Side-chain swaps in a minibinder against a DnaK suppressor protein

The target was a DnaK suppressor protein from Micrococcales, possibly a single domain of it: MTSGFEAEEVAAVLHERRREALERLAGTGAEREAVVQAARESVTDDEHDPEGSTIAYERRMLDALTHDMRERVQDVDAALDRLARGTYGTCTRCHRAIPAERLRALPTARTCVACAGR

The starting design was a 91-residue minibinder: SELERLFEKAKKLLPEDEREELRREYEAVKDSVPPEMKKKIEEIAGKSLKAQLMGLFRLYKEYRPKMSSETKEFFQDIMMAYLKAIERKNQ

Computed backbone of the complex, before any changes:
Amino acid sequence: MTSGFEAEEVAAVLHERRREALERLAGTGAEREAVVQAARESVTDDEHDPEGSTIAYERRMLDALTHDMRERVQDVDAALDRLARGTYGTCTRCHRAIPAERLRALPTARTCVACAGR
Amino acid sequence: SELERLFEKAKKLLPEDEREELRREYEAVKDSVPPEMKKKIEEIAGKSLKAQLMGLFRLYKEYRPKMSSETKEFFQDIMMAYLKAIERKNQ
Repeated sequence: MTSGFEAEEVAAVLHERRREALERLAGTGAEREAVVQAARESVTDDEHDPEGSTIAYERRMLDALTHDMRERVQDVDAALDRLARGTYGTCTRCHRAIPAERLRALPTARTCVACAGR
Repeated sequence: SELERLFEKAKKLLPEDEREELRREYEAVKDSVPPEMKKKIEEIAGKSLKAQLMGLFRLYKEYRPKMSSETKEFFQDIMMAYLKAIERKNQ
């Protein structure tokens, strides 16, 4: 009924967010290798830098970001599934409507703010 | 504020067509960033791009359990903008 939540409009938003997340993920492999390679080259010129510790930390950072980006894709796919089932925009915990402002900021939201994190 | 400066810097590092989405993310979360994290962001101000990225990741990991999904996405997008800018400089 309200124009902001027509199924076709929501699906387009969700597909665009999916595309964006996948594009960012596709770049992380090349960026990760460039950072590691630059660190290796720097260490060969500077004996005083504890390179092993620095490289390991940078790899953990990239792995964590990649993991979190994959979770964003999974959240989009779950939201598309809720849209297909007719439950999109309904809080999965209290069953009230999720506020429009929340869905505009986070189209993949499963819960209202009060139920988030339970 | 230093959070606003962090956002403005990251926005300038992005292609023009990605800047408006980052602005919407910032406006949605700017009052929801943990106050302790905002204060610690001041400590990485003025450092090199790489140092800011590494410091920001440390803060992100520390405060991630206290962040909403929207706040996590904002800082992820900030860190990705910095990472891509570092890669361009290394080329």

The site was mostly helical. On the target, Tyr57, Met61, Leu62, Ala64 and Leu65 formed a largely nonpolar strip, with acidic Glu58 and Asp68 along it. Arg17, Arg24 and Arg72 supplied positive charge, and Arg102, Ala105 and the loop residue Leu106 formed a further patch. The binder met this surface mainly through its fourth and fifth helices.

All structures and outcomes here were computed, and none was confirmed by experiment. Each step was compared with the baseline, the best design up to that point. Swaps always refer to the binder.

The first step, F57K/E70S/L83E, left predicted binding about the same. In helix 4, the binder's Phe57 had rested on target Tyr57, Met61 and Ala64; lysine kept Met61 and formed a salt bridge with Glu31. In helix 5, Ser70 gave up the bridge to target Arg102, and Glu83 found no steady partner. The binder shifted, and its Tyr60 gained packing on target Leu65 and Asp68, which may have offset the losses. The baseline stayed.

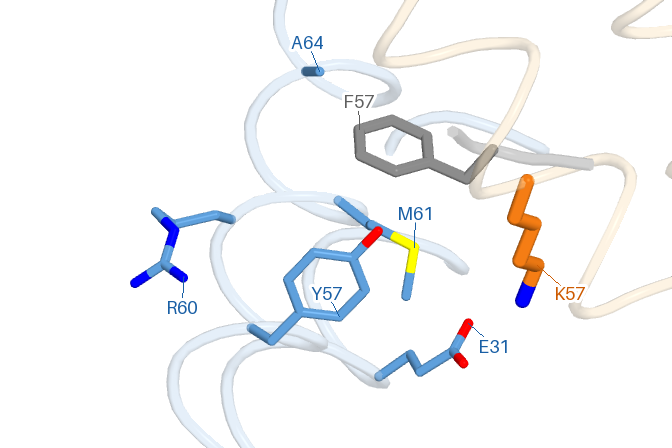
F57K with target Glu31, Tyr57, Met61 and Ala64; in the close-ups the old side chain is gray, the new one orange and the target's residues blue. Dashes in these pictures mark polar contacts in a single prediction; the text follows the consensus of the predictions, so the two can differ.

F57D/E70F also made no real difference to the modelled interaction and was dropped. The binder's Asp57 hydrogen-bonded to target Tyr57 and still touched Met61, while its Phe70 traded the Arg102 salt bridge for packing on target Ala105 and Leu106. The pose moved again, apparently exchanging one set of contacts for another of similar worth.

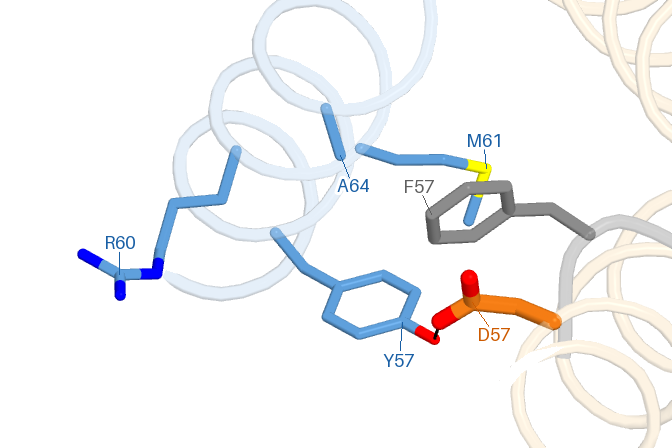
F57D with target Tyr57, Arg60, Met61 and Ala64.

Y60G was predicted to impair binding and was discarded. The binder's Tyr60, in helix 4, had hydrogen-bonded to target Asp68, and without it the complex could not be modelled with confidence. Glycine removes both the ring and its hydroxyl and tends to destabilize helices, so either lost contact or a looser helix could have been responsible.

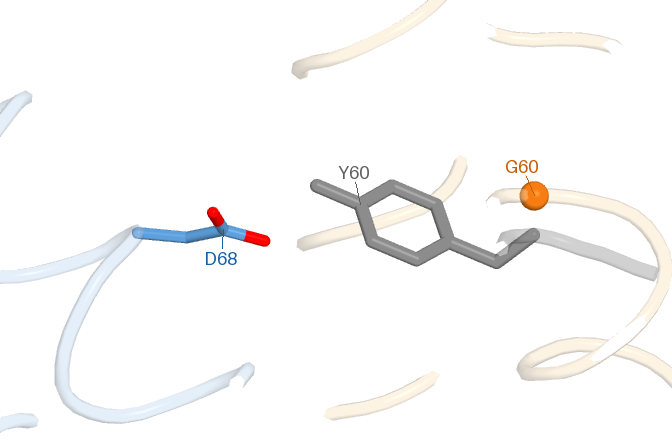
Y60G with target Asp68.

With A28Y/M80F the modelled interaction got much stronger, and this became the baseline. In helix 2, the binder's Ala28 had only grazed target Ala105, whereas tyrosine packed against it. In helix 5, Met80 had touched target Thr28; phenylalanine reached Arg24, Leu65 and Met69 as well. The binder's Gln76 also settled onto target Asp68 and Met69. Both rings probably filled space left open by the earlier side chains, but their contributions were not separated.

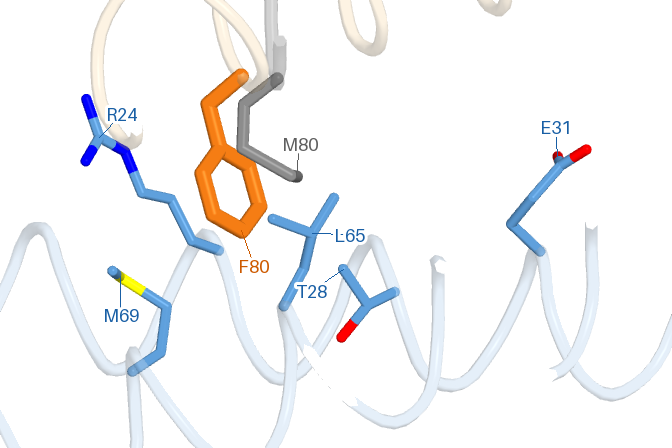
M80F with target Arg24, Thr28, Glu31, Leu65 and Met69.

R24E/Y28L/F80L made the modelled interaction much weaker and was not kept. The binder's position 24 had little contact as either arginine or glutamate, and its Leu28 still packed on target Ala105. The clearest change was at Leu80, which lost target Thr28 and Leu65, while the binder's Gln76 lost its new packing. This suggested that leucine was too small for the space, although the other swaps may have contributed.

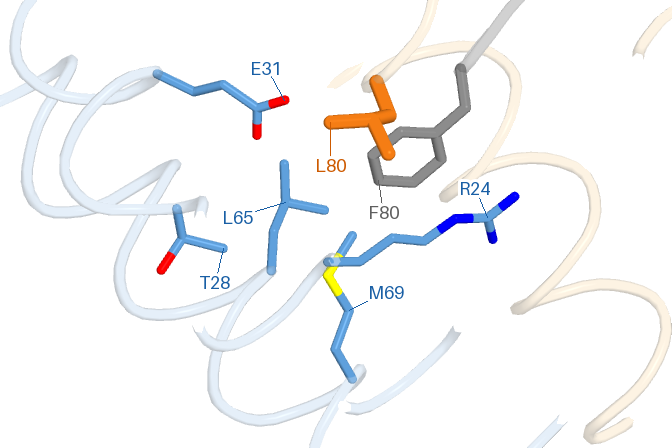
F80L with target Arg24, Thr28, Glu31, Leu65 and Met69.

A10V had no appreciable effect on predicted binding, so the baseline held. Neither residue at this helix 1 position made steady contact with the target. Contacts appeared elsewhere, including between the binder's C-terminal end and target Ala34, without any evident benefit.

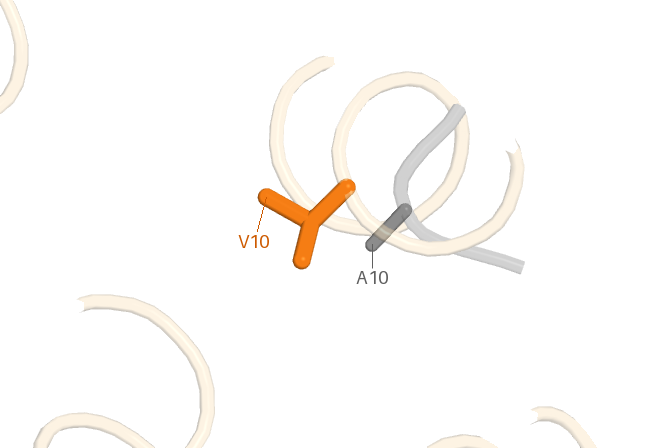
A10V, with no target residue near enough to be drawn.

After E21R the modelled interaction was about as strong as before, and the swap was left out. The binder's Glu21, in helix 2, had bridged to target Arg17 while lying near Glu20. Arginine reversed this, pairing with Glu20 and lying near Arg17. Either charge met both attraction and repulsion, which probably explained the tie.

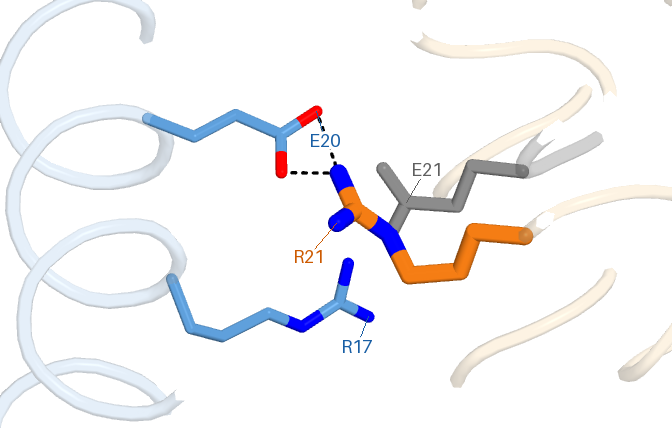
E21R with target Arg17 and Glu20.

F57Y/F80V/L83E was predicted to impair binding severely and was rejected. The binder's Val80 retained only target Arg24, and its Glu83 left Leu62 and sat near the like-charged Glu31. The pose shifted, carrying the binder's new Tyr57 over to target Arg32, Leu62 and Leu65. Shrinking position 80 had again accompanied a large loss, though it could not be singled out.

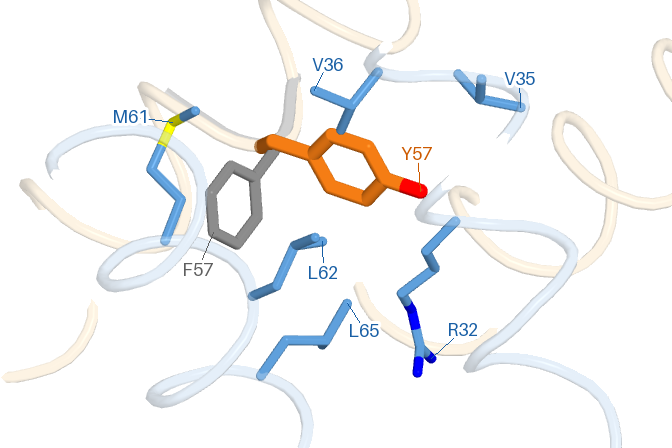
F57Y, with the old binder laid onto the new pose, beside target Arg32, Val35, Val36, Met61, Leu62 and Leu65.

E73Y weakened the modelled interaction, leaving the baseline in place. In helix 5, the binder's Glu73 had bridged to target Arg17 and packed on Arg72 and Leu106. Tyrosine kept the packing and replaced the bridge with hydrogen bonds to Asp75 and Thr108. However, the binder moved, and its Lys50, Leu53 and Met54 lost contacts with target Glu58, Met61 and Tyr57, respectively. The cost may have come from that displacement of helix 4.

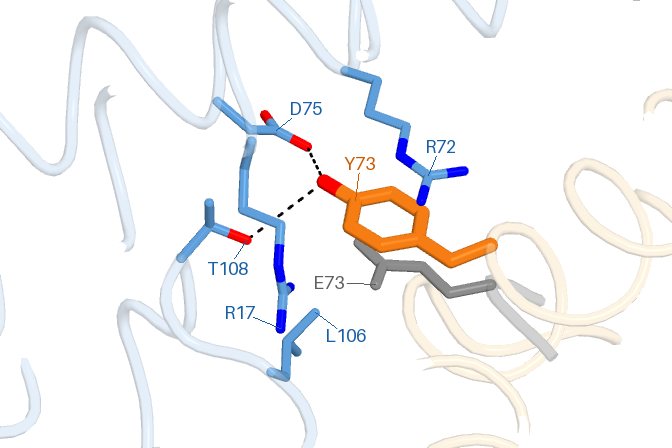
E73Y with target Arg17, Arg72, Asp75, Leu106 and Thr108.

S69E was predicted to improve binding and was carried forward. At this position near the start of helix 5, serine and glutamate both only brushed target Leu106. The contacts did not explain the gain.

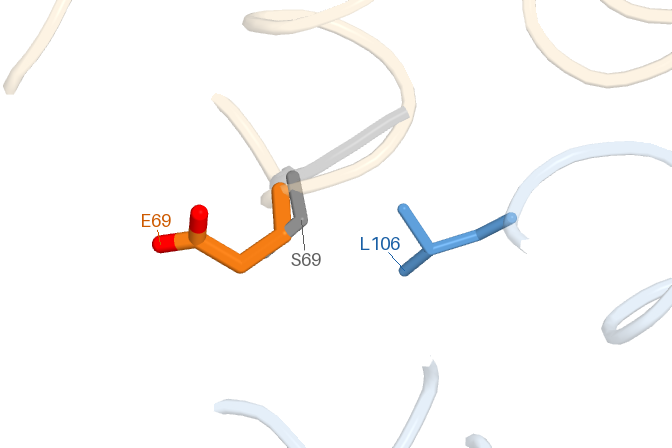
S69E with target Leu106.

The modelled interaction got weaker with M54H/F57D/R58I, which was set aside. The binder's Met54 had covered target Tyr57, Glu58 and Met61, but histidine touched only Tyr57. Its Asp57 kept only Met61, its Ile58 lost a backbone hydrogen bond involving target Tyr57, and its Tyr60 let go of Asp68. Since F57D had been tolerated in other company, the likelier cause was the combined thinning of helix 4's contacts.

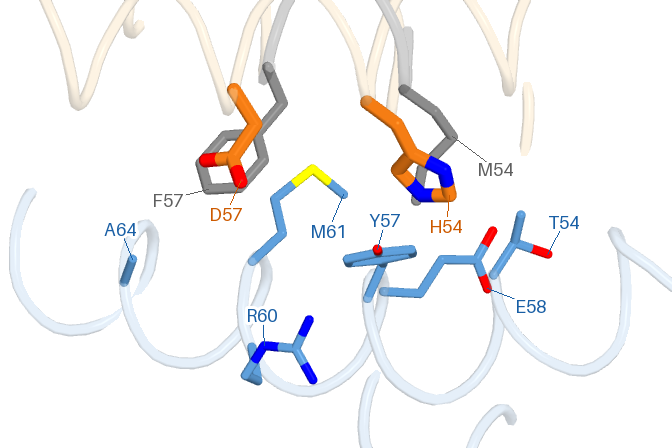
M54H and F57D with target Thr54, Tyr57, Glu58, Arg60, Met61 and Ala64.

E18Y/F57Q/D77A sharply impaired predicted binding and was abandoned. No reliable arrangement of the complex emerged, so only the old contacts could be read. The binder's Glu18 had lain near target Glu20, its Phe57 on the nonpolar strip, and its Asp77, in helix 5, had bridged to target Arg24 and Arg72. Alanine could not replace that charge pairing, one plausible source of the loss.

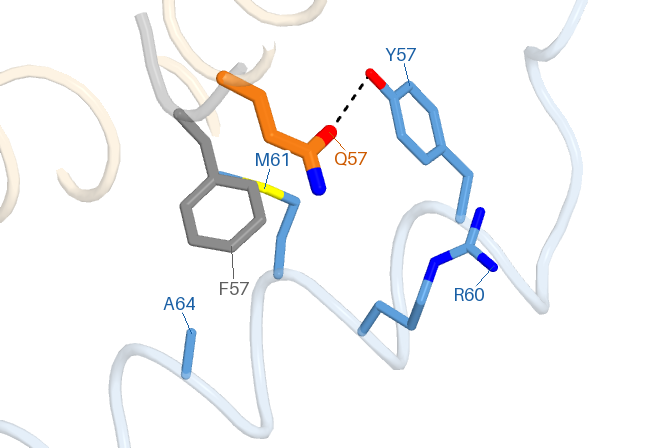
F57Q with target Tyr57, Arg60, Met61 and Ala64.

M54L left the modelled interaction essentially unchanged and was not adopted. Leucine packed on target Tyr57, Glu58 and Met61 just as methionine had, suggesting that either medium-sized nonpolar side chain suited this spot.

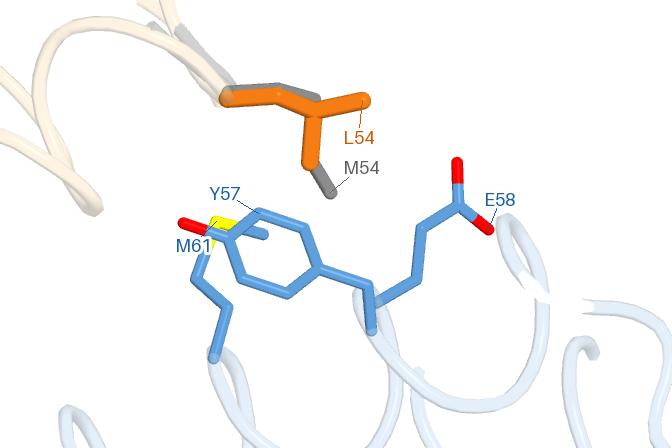
M54L with target Tyr57, Glu58 and Met61.

D77L/L83E was predicted to bind far more weakly, and the baseline remained. The swaps removed the acid facing target Arg24 and Arg72 and put a charge where the binder's Leu83 had packed on target Leu62. The resulting pose was too uncertain to interpret.

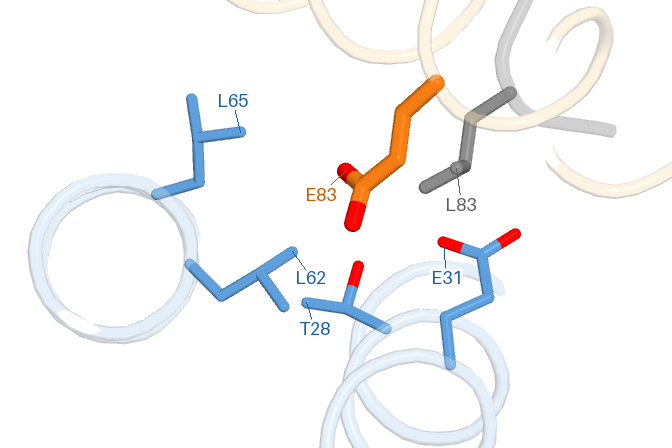
L83E with target Thr28, Glu31, Leu62 and Leu65.

D77L alone also weakened the modelled interaction greatly and was discarded. Leucine packed on target Arg24, but the salt bridges to Arg24 and Arg72 were gone, and the binder's Phe80 slipped off target Thr28. New bridges from the binder's Glu21 and Glu25 did not make up for this. The single swap pointed to a need for negative charge at position 77, and could account for much of the loss in the earlier steps that removed it.

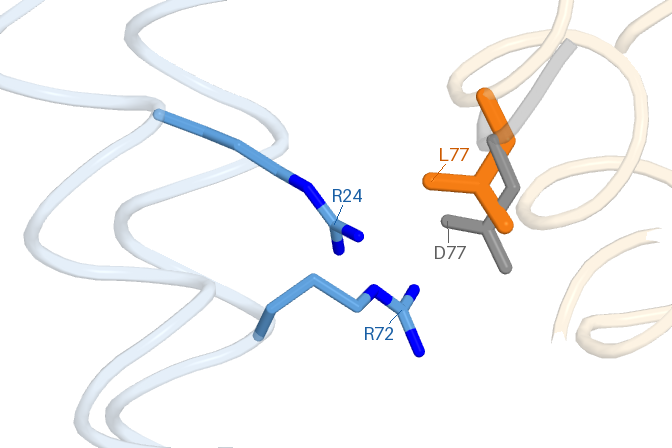
D77L with target Arg24 and Arg72.

R24I/E73Y/E87Q strengthened the modelled interaction and became the baseline. The binder's Ile24 packed on target Arg104 and Ala105, where its arginine had touched only Arg104, a like-charged neighbour. Gln87, late in helix 5, replaced an acid near target Glu31 and hydrogen-bonded to the backbone of Gly27. Tyr73 gave up salt bridges to target Arg17 and Arg72 but again bonded to Asp75 and Thr108, this time with helix 4 staying put. E73Y alone had impaired predicted binding on an earlier baseline, so either its companions supplied the gain or the changed surroundings, including Glu69, let it fit.

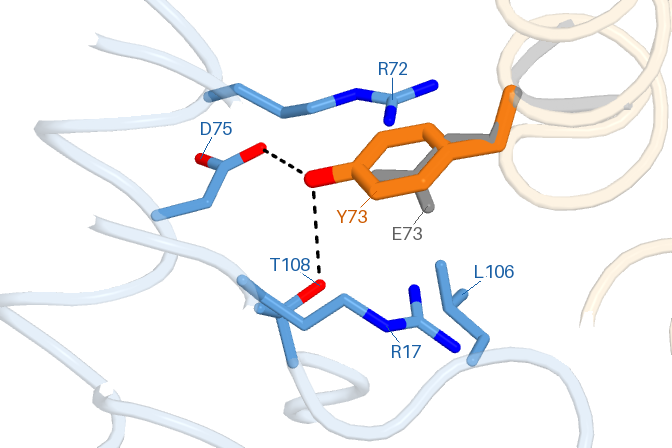
E73Y with target Arg17, Arg72, Asp75, Leu106 and Thr108.

Predicted binding fell steeply with M54F/Q76Y, which was not retained. The binder's Phe54 touched the same target residues as methionine. In helix 5, Gln76 had hydrogen-bonded to target Asp68 and Arg72; tyrosine kept the Asp68 bond, lost the one to Arg72 and packed on Leu65 instead of Met69. The binder's Tyr73 and Gln87 also lost their bonds to target Thr108 and Gly27. Added bulk may have unseated helix 5, but neither swap was tried alone.

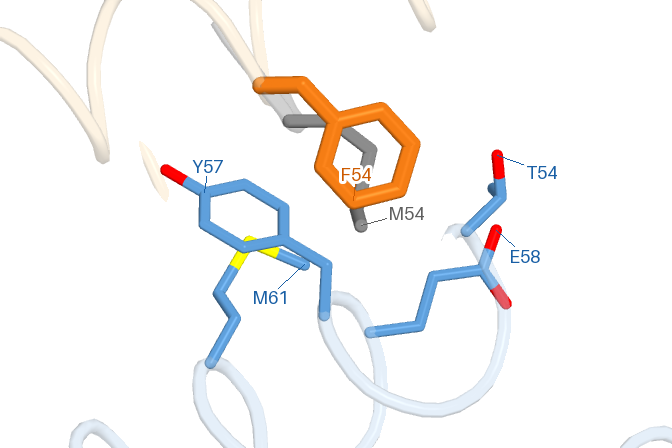
M54F with target Thr54, Tyr57, Glu58 and Met61.

E18D made little difference to predicted binding and was left out. The shorter acid in helix 2 still lay near target Glu20, so the charge mismatch persisted.

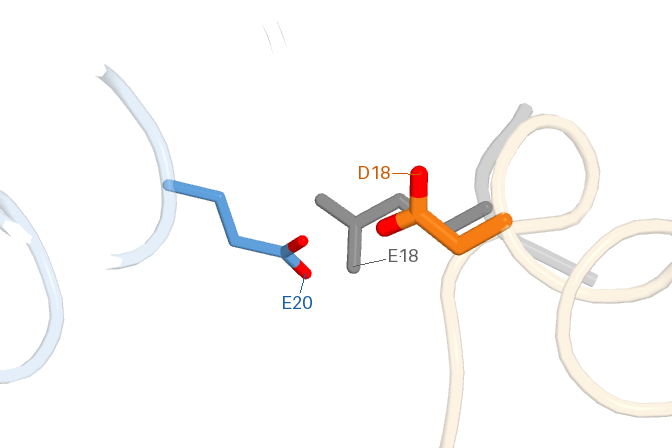
E18D with target Glu20.

With R64I the modelled interaction held roughly steady, and the baseline was kept. The binder's Arg64, in helix 4, had bridged to target Asp68, whereas isoleucine made no lasting contact. That bridge seemed dispensable, perhaps because the binder's Tyr60 and Gln76 also engaged Asp68.

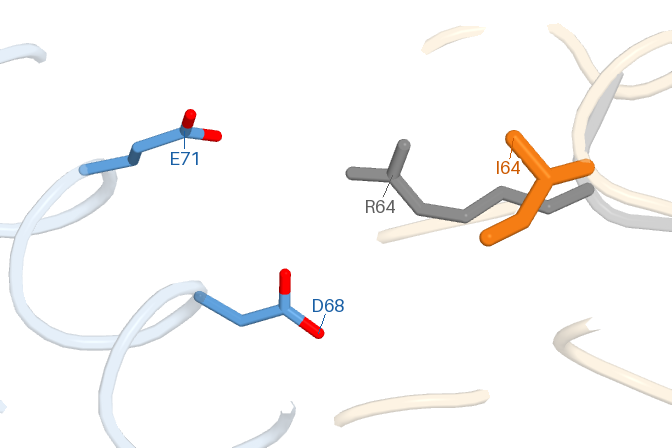
R64I with target Asp68 and Glu71.

The best design carried R24I/A28Y/S69E/E73Y/M80F/E87Q. It had a confidently modelled interface and was predicted to bind far better than the start: SELERLFEKAKKLLPEDEREELRIEYEYVKDSVPPEMKKKIEEIAGKSLKAQLMGLFRLYKEYRPKMSEETKYFFQDIMFAYLKAIQRKNQ

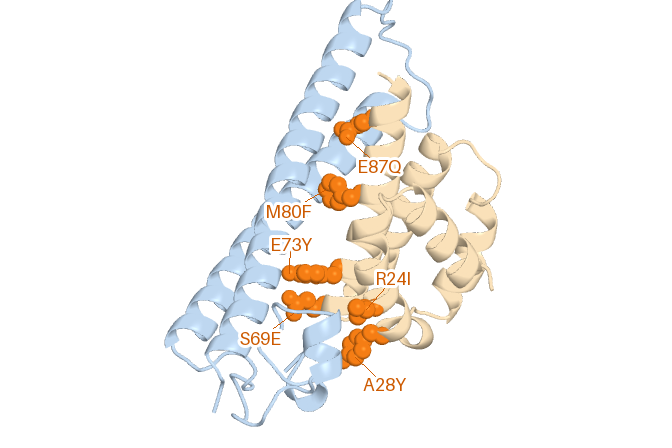
The final complex, with the target pale blue, the binder pale orange and the side chains that differ from the start as orange spheres.

Overall, the predictions favored a binder anchored by helix 5, with an acid at 77 between target Arg24 and Arg72 and a large aromatic at 80 against Thr28, Leu65 and Met69. In helix 4 they favored Tyr60 facing target Asp68 and methionine or leucine at 54. The binder's Phe57 stayed on target Tyr57 and Met61, though charged replacements were tolerated when the pose shifted. Tyr28 and Ile24 against target Ala105, along with Tyr73 and Gln87, were favored only as parts of combinations, and Glu69 helped for no visible reason.

The predictions argued most directly against a nonpolar residue at binder position 77 and glycine at 60. With less certainty, they disfavored smaller side chains at 80, added bulk at 54 and 76 together, and stripping several helix 4 contacts at once. An acid at 83 never appeared in an improved design. The swaps tried at 10, 18, 21 and 64 changed little, and a salt bridge alone did not mark a position as important.